Substitutions in a minibinder against elongation factor 1-beta

Target, elongation factor 1-beta: MRFYWAIKLLEGMSMGKHFVLAITDVMPEGVLSDDEMEELKAKLEEALKPLDTVIEVCKFEPVAFGLKKFKMRLKIPEELEGGTQPVEDALEAVDGIQRAEIGMVSRI

Starting minibinder: GPEKEYIEYTEEKDATDMSQADINALLDKLEDAAAELGIPKRNIFYNIRRRDPSGRRRILIITIFAENEDDIEILVAVLR

This is the structural model for those sequences.
Amino acid sequence: MRFYWAIKLLEGMSMGKHFVLAITDVMPEGVLSDDEMEELKAKLEEALKPLDTVIEVCKFEPVAFGLKKFKMRLKIPEELEGGTQPVEDALEAVDGIQRAEIGMVSRI
Amino acid sequence: GPEKEYIEYTEEKDATDMSQADINALLDKLEDAAAELGIPKRNIFYNIRRRDPSGRRRILIITIFAENEDDIEILVAVLR
Repeated sequence: MRFYWAIKLLEGMSMGKHFVLAITDVMPEGVLSDDEMEELKAKLEEALKPLDTVIEVCKFEPVAFGLKKFKMRLKIPEELEGGTQPVEDALEAVDGIQRAEIGMVSRI
Repeated sequence: GPEKEYIEYTEEKDATDMSQADINALLDKLEDAAAELGIPKRNIFYNIRRRDPSGRRRILIITIFAENEDDIEILVAVLR
């Protein structure tokens, strides 16, 4: 019991995670309804799960002519190898996505 | 009362051979120096971009918001 608790405590102390916050624009390939935007957002969430990355905030921002983009705040593991690049790649790989661009990243 | 005005300064650093741990250690060092100047972490931003289609060449872009050029000079020295 005491030995097991000591191991658990050391694991917790050595396995603490820190995150960065990233403001991200994601452009769909075409004009989507809000329902279609929600469906595409769910696909984006699934694409980010293997990267332990969470969409904390997501807004549908009008761009032009009925086209909307996703404006997102992502929570990304600080230690993710490649930094923000695998996250951008994963978002862009989703069918229906024209472009994903991570802008400013903060280590809050 | 007087409004605070910030100087926005951007420094680029070749990051092609830097692991994420190397980048994080540099940012830790920068944040420590900033804290000594009273500059909070929320004033420091970064981005990592590819410079070529293969993705081999990478740059680290660091943006600092500070109240004066003397603080900027101290922080930039950490990056160089």

All structures and binding effects described here were predicted by computation, and none was measured.

Round 1. The binder substitutions Gln20Thr/Tyr46Trp/Asn47Leu had a strongly detrimental predicted effect on affinity. In the starting design, Gln20 had hydrogen-bonded to target Glu81 and Gly83, Tyr46 had paired backbone to backbone with target Val105, and Asn47 had bonded to the backbone of target Ile102 and Gly103. The variant could not be placed reliably, and no single substitution could be blamed. The starting sequence remained the working design.

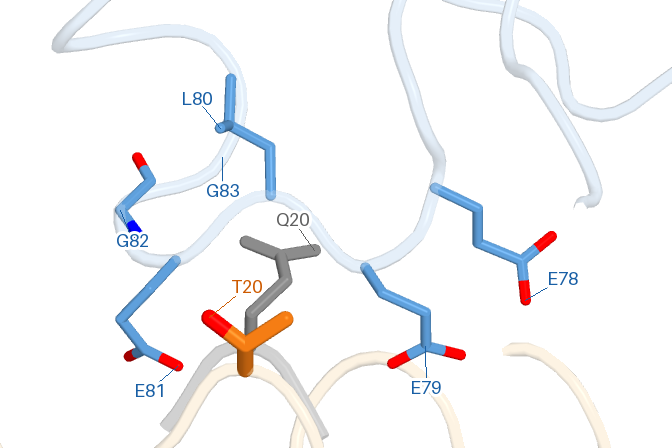
Gln20Thr overlaid on the earlier pose near target Glu78 to Gly83, with the old side chain gray, the new one orange and target residues blue. Dashes in these pictures mark polar contacts in a single prediction; a bond that most other predictions lack is treated as absent in the text.

Round 2. In the model, Phe45Gln/Asn47Leu appeared to leave the binder no better or worse at binding. Both positions lay on its second strand. Phe45 had touched target Met104 and Ser106, whereas glutamine reached only Met104. Leu47 exchanged asparagine's hydrogen bonds for close contact with target Ile102, Gly103 and Met104. Those bonds therefore seemed dispensable, although a gain and a loss may have cancelled. The pair was not kept.

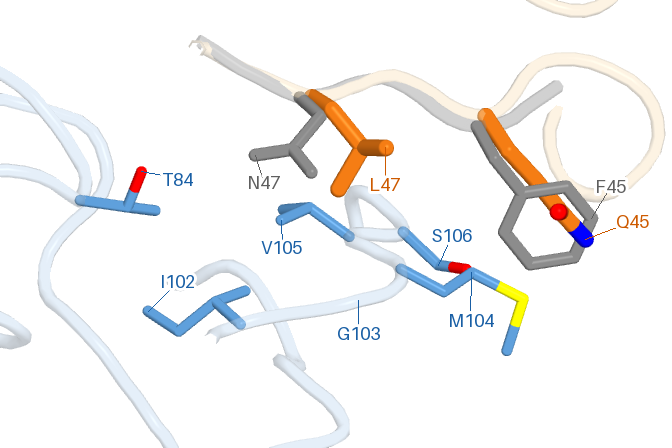
Asn47Leu and Phe45Gln beside target Ile102 to Ser106.

Round 3. Glu31Phe/Arg49Leu presumably made the binder far inferior to the working design in predicted binding. Glu31, on the binder's first helix, had formed a salt bridge with target Arg107, and Arg49, in a loop, had formed another with target Glu101. Neither hydrophobic replacement could supply a charge, which may explain why no dependable complex emerged.

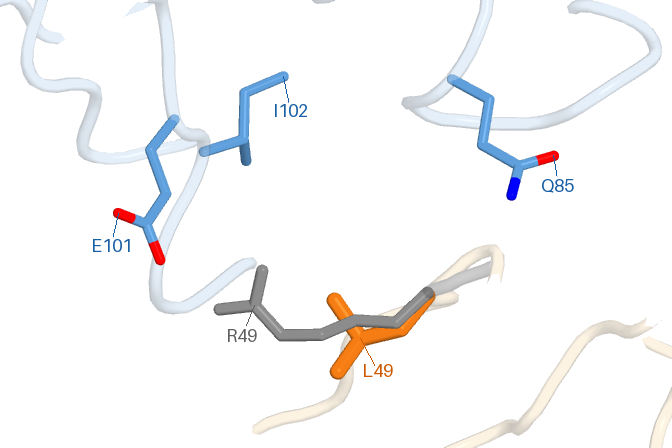
Arg49Leu overlaid on the earlier pose near target Gln85, Glu101 and Ile102.

Round 4. For Asn47Trp/Thr63Val/Val78Ile, the computed effect on affinity was severely detrimental. Binder Val78, on the second helix, had made no lasting contact, while Thr63, on the third strand, had rested against target Met104. Tryptophan may have been too large for the place Asn47 had occupied against the target backbone, but the pose was uncertain and the three effects could not be separated.

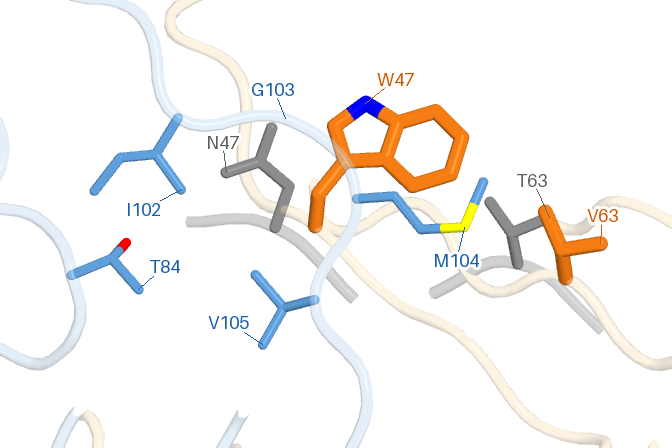
Asn47Trp and Thr63Val with target Thr84 and Ile102 to Val105.

Round 5. Ser19Glu/Leu27Phe/Asp28Glu appeared to make the modelled binder much worse at binding, with no well-defined pose. Binder Ser19 had only grazed target Glu81, but Leu27 had lain against target Arg107 and Asp28 had paired with its charge. Enlarging both helix residues may have crowded the arginine, and Glu19 may have been repelled by Glu81.

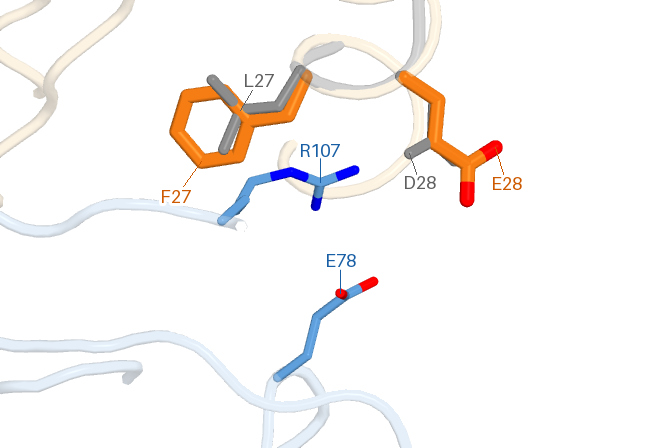
Asp28Glu and Leu27Phe overlaid on the earlier pose near target Glu78 and Arg107.

Round 6. In terms of predicted binding, Arg49Asn/Arg50Asn left the binder far inferior to the working design. These neighboring loop arginines had formed salt bridges with target Glu101 and Asp89, respectively, and Arg50 had also touched target Gln85. Asparagine, though polar, is short and neutral. The loss of a credible pose suggested that the loop needed charge or reach.

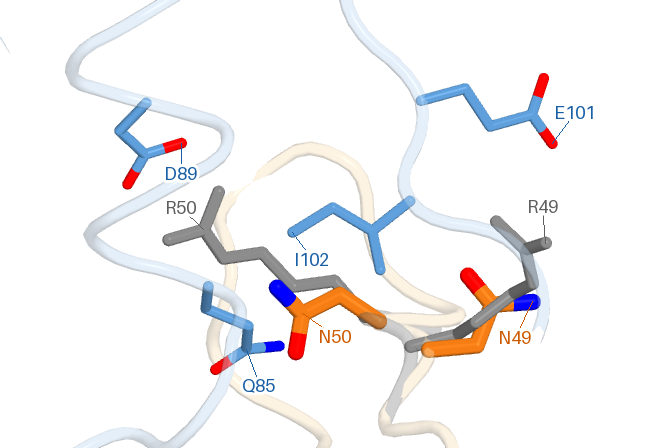
Arg49Asn and Arg50Asn overlaid on the earlier pose near target Gln85, Asp89, Glu101 and Ile102.

Round 7. The expected effect of Thr63Val alone on affinity was detrimental. Valine has nearly the shape of threonine, with a methyl group in place of the hydroxyl, and would ordinarily suit a neighbor such as target Met104. Yet the binder's position became uncertain, a result the old contact did not explain.

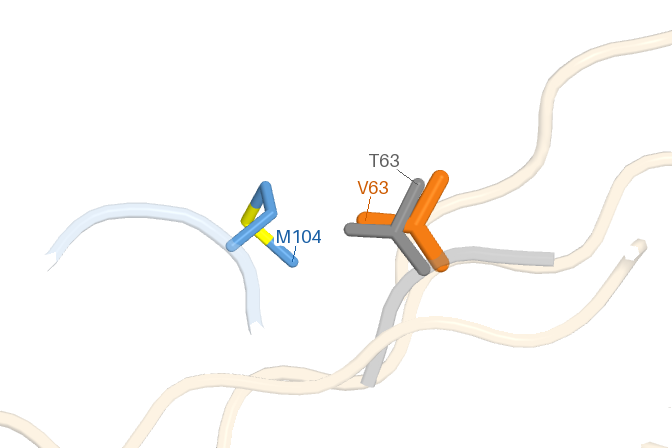
Thr63Val beside target Met104.

Round 8. With Asp28Tyr/Ile48Tyr, the binder appeared worse at binding in the model. Tyrosine at 28 removed an unfavorable like charge near target Glu78, but also the carboxylate that had paired with target Arg107. Tyrosine at 48 put a ring where the loop's isoleucine had touched target Gln85. No trustworthy pose showed either ring finding a replacement contact.

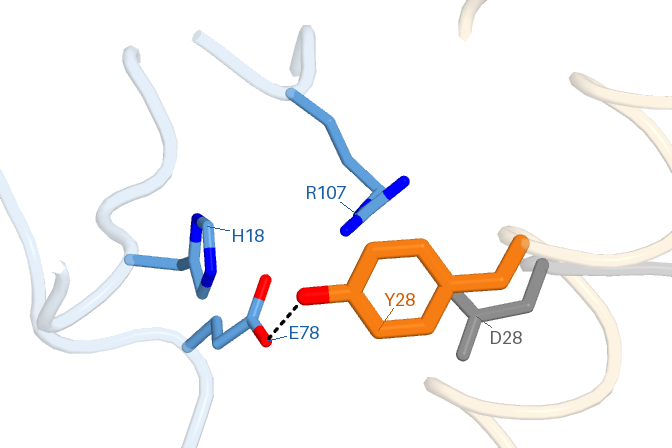
Asp28Tyr with target His18, Glu78 and Arg107.

Round 9. Leu27Met/Asp28Ala/Tyr46Thr presumably made the binder a far inferior partner to the working design, as judged by prediction. All three original residues had contacted target Arg107, and Tyr46 had also covered target Val105. Threonine could in principle preserve the backbone pairing, but not the ring's broad surface, and alanine could form no salt bridge. Stripping the arginine's surroundings may be why the model found no settled complex.

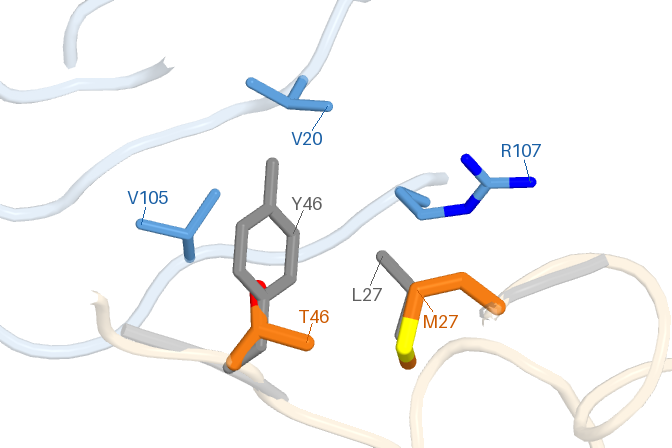
Tyr46Thr and Leu27Met overlaid on the earlier pose near target Val20, Val105 and Arg107.

Round 10. Ile48Trp by itself had a detrimental effect on computed affinity. Isoleucine had sat against Gln85 on a target helix, and with tryptophan the binder could no longer be positioned with assurance. Together with round 8, this suggested that a large ring fitted poorly here in the starting arrangement.

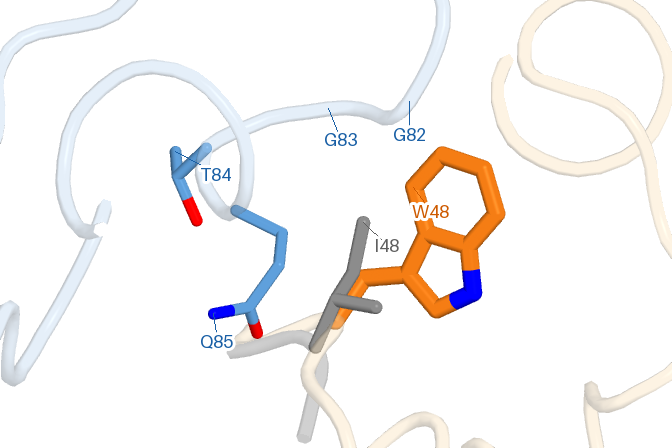
Ile48Trp beside target Gly82 to Gln85.

Round 11. In the model, Arg49Ser/Arg50Tyr appeared to leave the binder far worse at binding, again without a reliable pose. Both replacements could make hydrogen bonds, but neither could maintain the salt bridges to target Glu101 and Asp89. As in rounds 3 and 6, positive charge in this loop seemed important, though Arg49 was never changed alone.

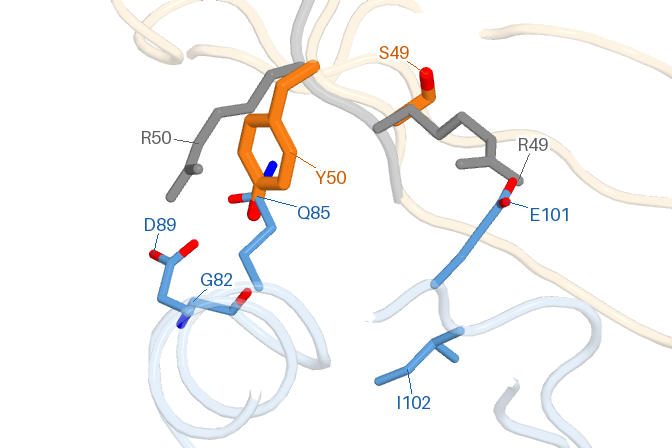
Arg49Ser and Arg50Tyr overlaid on the earlier pose near target Gln85, Asp89 and Glu101.

Round 12. Asp28Glu alone made the binder far inferior to the working design in expected binding, and its placement doubtful. The substitution kept the charge and added just one methylene group. The longer side chain may have met target Arg107 poorly or approached target Glu78 too closely. Geometry thus seemed to matter as well as charge, and this change could have sufficed to cause the loss in round 5.

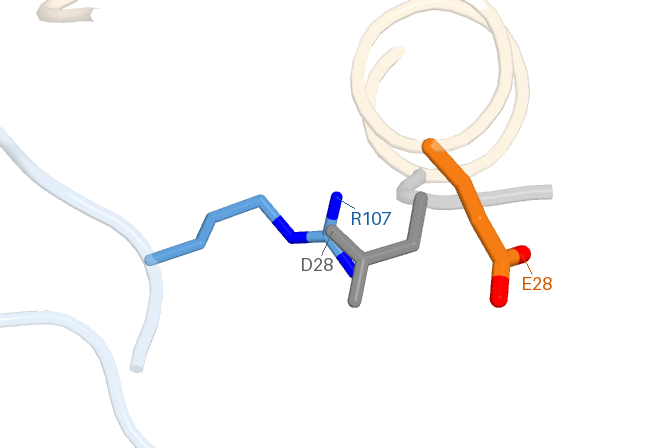
Asp28Glu beside target Arg107.

Round 13. The predicted effect of Gln20Tyr/Phe45His on affinity was detrimental. Binder Gln20 had nestled against target Glu79 to Glu81 and Gly83, where a rigid ring might not reproduce its fit. Histidine offered target Met104 a smaller, more polar ring than phenylalanine. With the pose unresolved, either could have been responsible.

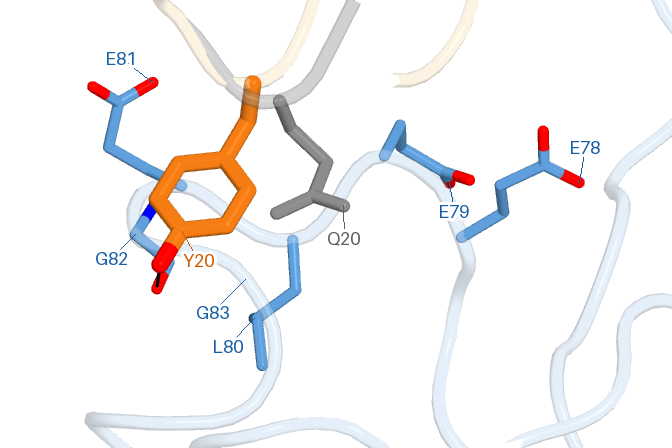
Gln20Tyr beside target Glu78 to Gly83.

Round 14. Gln20Glu/Asn47Tyr appeared to leave the modelled binder worse at binding. Glutamate, unlike glutamine, has no amide to donate a hydrogen bond to the backbone of target Gly83, and it brought negative charge to an already acidic stretch. Tyrosine added bulk opposite target Ile102 and Gly103. No dependable pose resulted, and the working design was still the starting sequence.

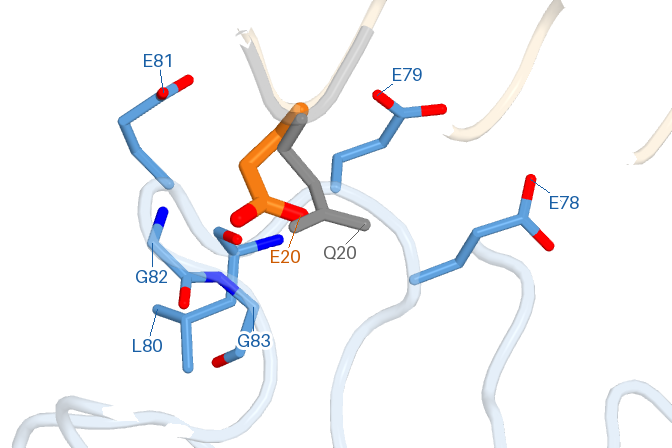
Gln20Glu overlaid on the earlier pose near target Glu78 to Gly83.

Round 15. Phe45Trp/Tyr46Phe/Thr63Val made the binder superior to the working design in predicted binding, and all three substitutions were carried forward. Where Phe45 had touched only target Met104 and Ser106, Trp45 also reached Phe3, Ile7, Leu21, Ile23 and Val105. Phe46 preserved the backbone pairing with target Val105 and the contact with Arg107, and Val63 met target Phe3 as well as Met104. The binder shifted, so that its Gln20 left target Leu80 and Glu81 while its Lys41 gained a backbone hydrogen bond to target Ser106. Wider hydrophobic contact by the tryptophan was a plausible cause, but was not isolated. Thr63Val, unfavorable alone in round 7, was at least tolerated in this company.

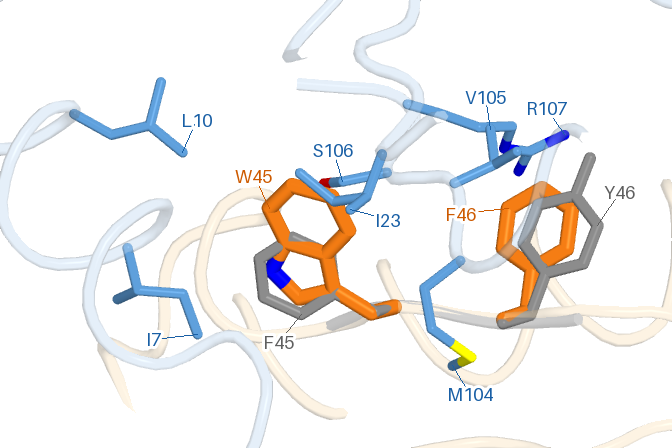
Phe45Trp and Tyr46Phe, with the old binder overlaid on the new pose, near target Ile7, Leu10, Ile23 and Met104 to Arg107.

Round 16. Asn24Asp/Ile44His had a strongly detrimental effect on expected affinity and gave no secure pose. Binder Asn24 had by now only brushed target Arg107, and Ile44 had made a backbone hydrogen bond to target Ser106. Since histidine has the same backbone, any harm it did was probably indirect, perhaps by disturbing the binder's strand. The pair was discarded.

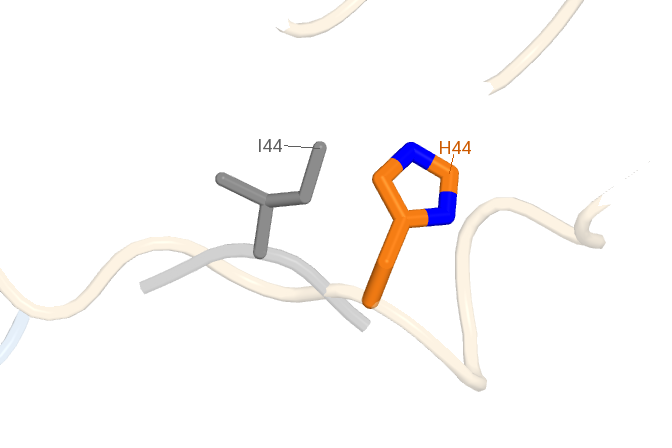
Ile44His overlaid on the earlier pose, with no target residue close enough to draw.

Round 17. In the model, Ala77Pro appeared to leave the binder better at binding, and it joined the working design. Position 77 lay in the binder's second helix, near the end of the chain, and neither residue made lasting contact with the target. Proline restricts the backbone and usually interrupts a helix, but the contacts offered no explanation for the gain.

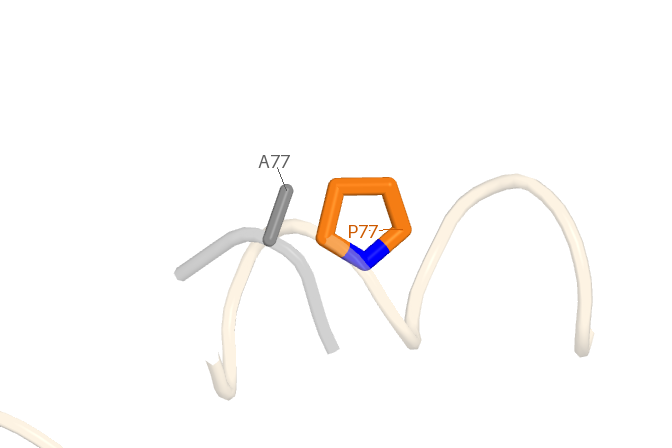
Ala77Pro, with no target residue close enough to draw.

Round 18. Asn47Tyr alone made the binder far inferior to the working design in computed binding, and was not kept. Tyrosine touched the same target residues as asparagine, Gly103 and Met104, but the pose shifted. The ring may have been too bulky for strands lying this close, an inference consistent with rounds 4 and 14 and with the tolerance of the smaller leucine in round 2.

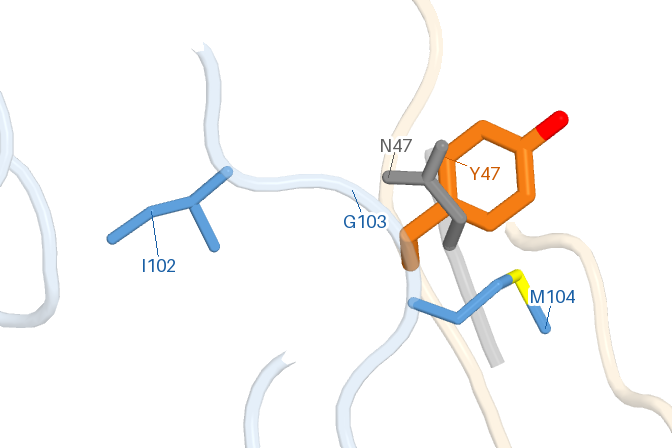
Asn47Tyr beside target Ile102, Gly103 and Met104.

Round 19. The predicted effect of Ile48Trp/Pro53Ala on affinity was beneficial, and both were kept. Neither loop position held a steady contact with the target before or after. The pose moved, however, and binder Arg49 gained a salt bridge with target Glu88. Removing proline may have freed the loop, though neither substitution could be credited alone. Ile48Trp had been unfavorable in round 10, when position 48 still lay against target Gln85, so its effect may have depended on its surroundings.

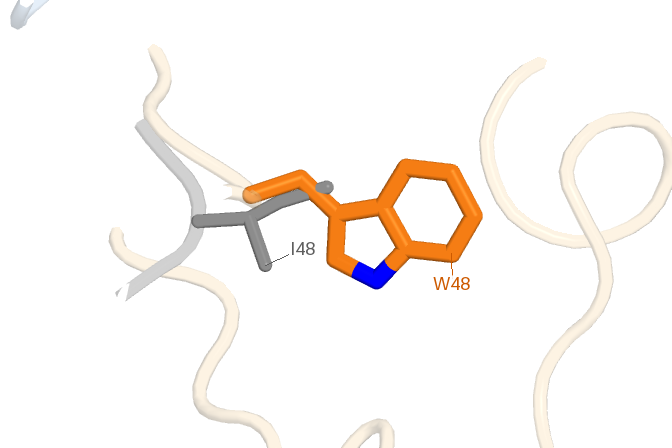
Ile48Trp, with no target residue close enough to draw.

The best design overall carried Phe45Trp/Tyr46Phe/Ile48Trp/Pro53Ala/Thr63Val/Ala77Pro. It was predicted to bind far better than the starting design, and its interface was modelled with confidence.

Final minibinder: GPEKEYIEYTEEKDATDMSQADINALLDKLEDAAAELGIPKRNIWFNWRRRDASGRRRILIIVIFAENEDDIEILVPVLR

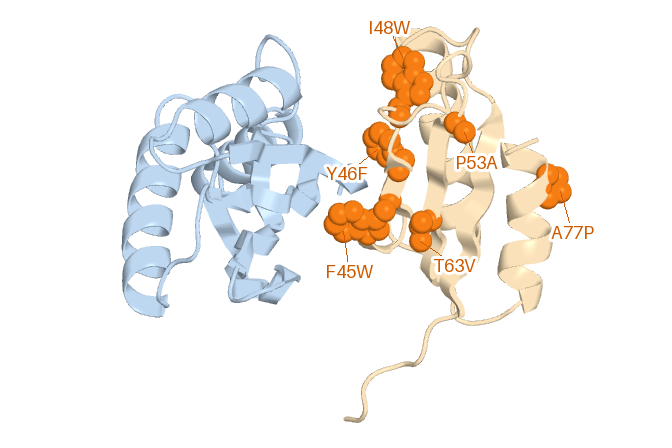
The final complex, with the target pale blue, the binder pale orange and the side chains that differ from the start shown as orange spheres.

The predictions favored a binder that laid its second strand along target Gly103 to Ser106, with backbone hydrogen bonds from binder positions 41, 44 and 46. The preferred combination had a large aromatic side chain at 45, where tryptophan covered target Leu21, Ile23 and Met104 to Ser106, and an aromatic ring at 46 against target Val105 and Arg107, with no evident need for a hydroxyl. Binder Ile61 and Val63 added aliphatic contact with target Met104, although valine at 63 was favored only alongside the changes at 45 and 46.

Target Arg107 was the other focus. The predictions favored surrounding it with binder Leu27, Lys41 and Phe46 and pairing its charge with Asp28 and Glu31. They also favored keeping arginine at binder position 49, which faced target Glu101 at the start and Glu88 at the end. They disfavored bulky rings at 47, lengthening Asp28 even to glutamate, and combinations that removed the acids facing Arg107 or neutralized the arginines at 49 and 50.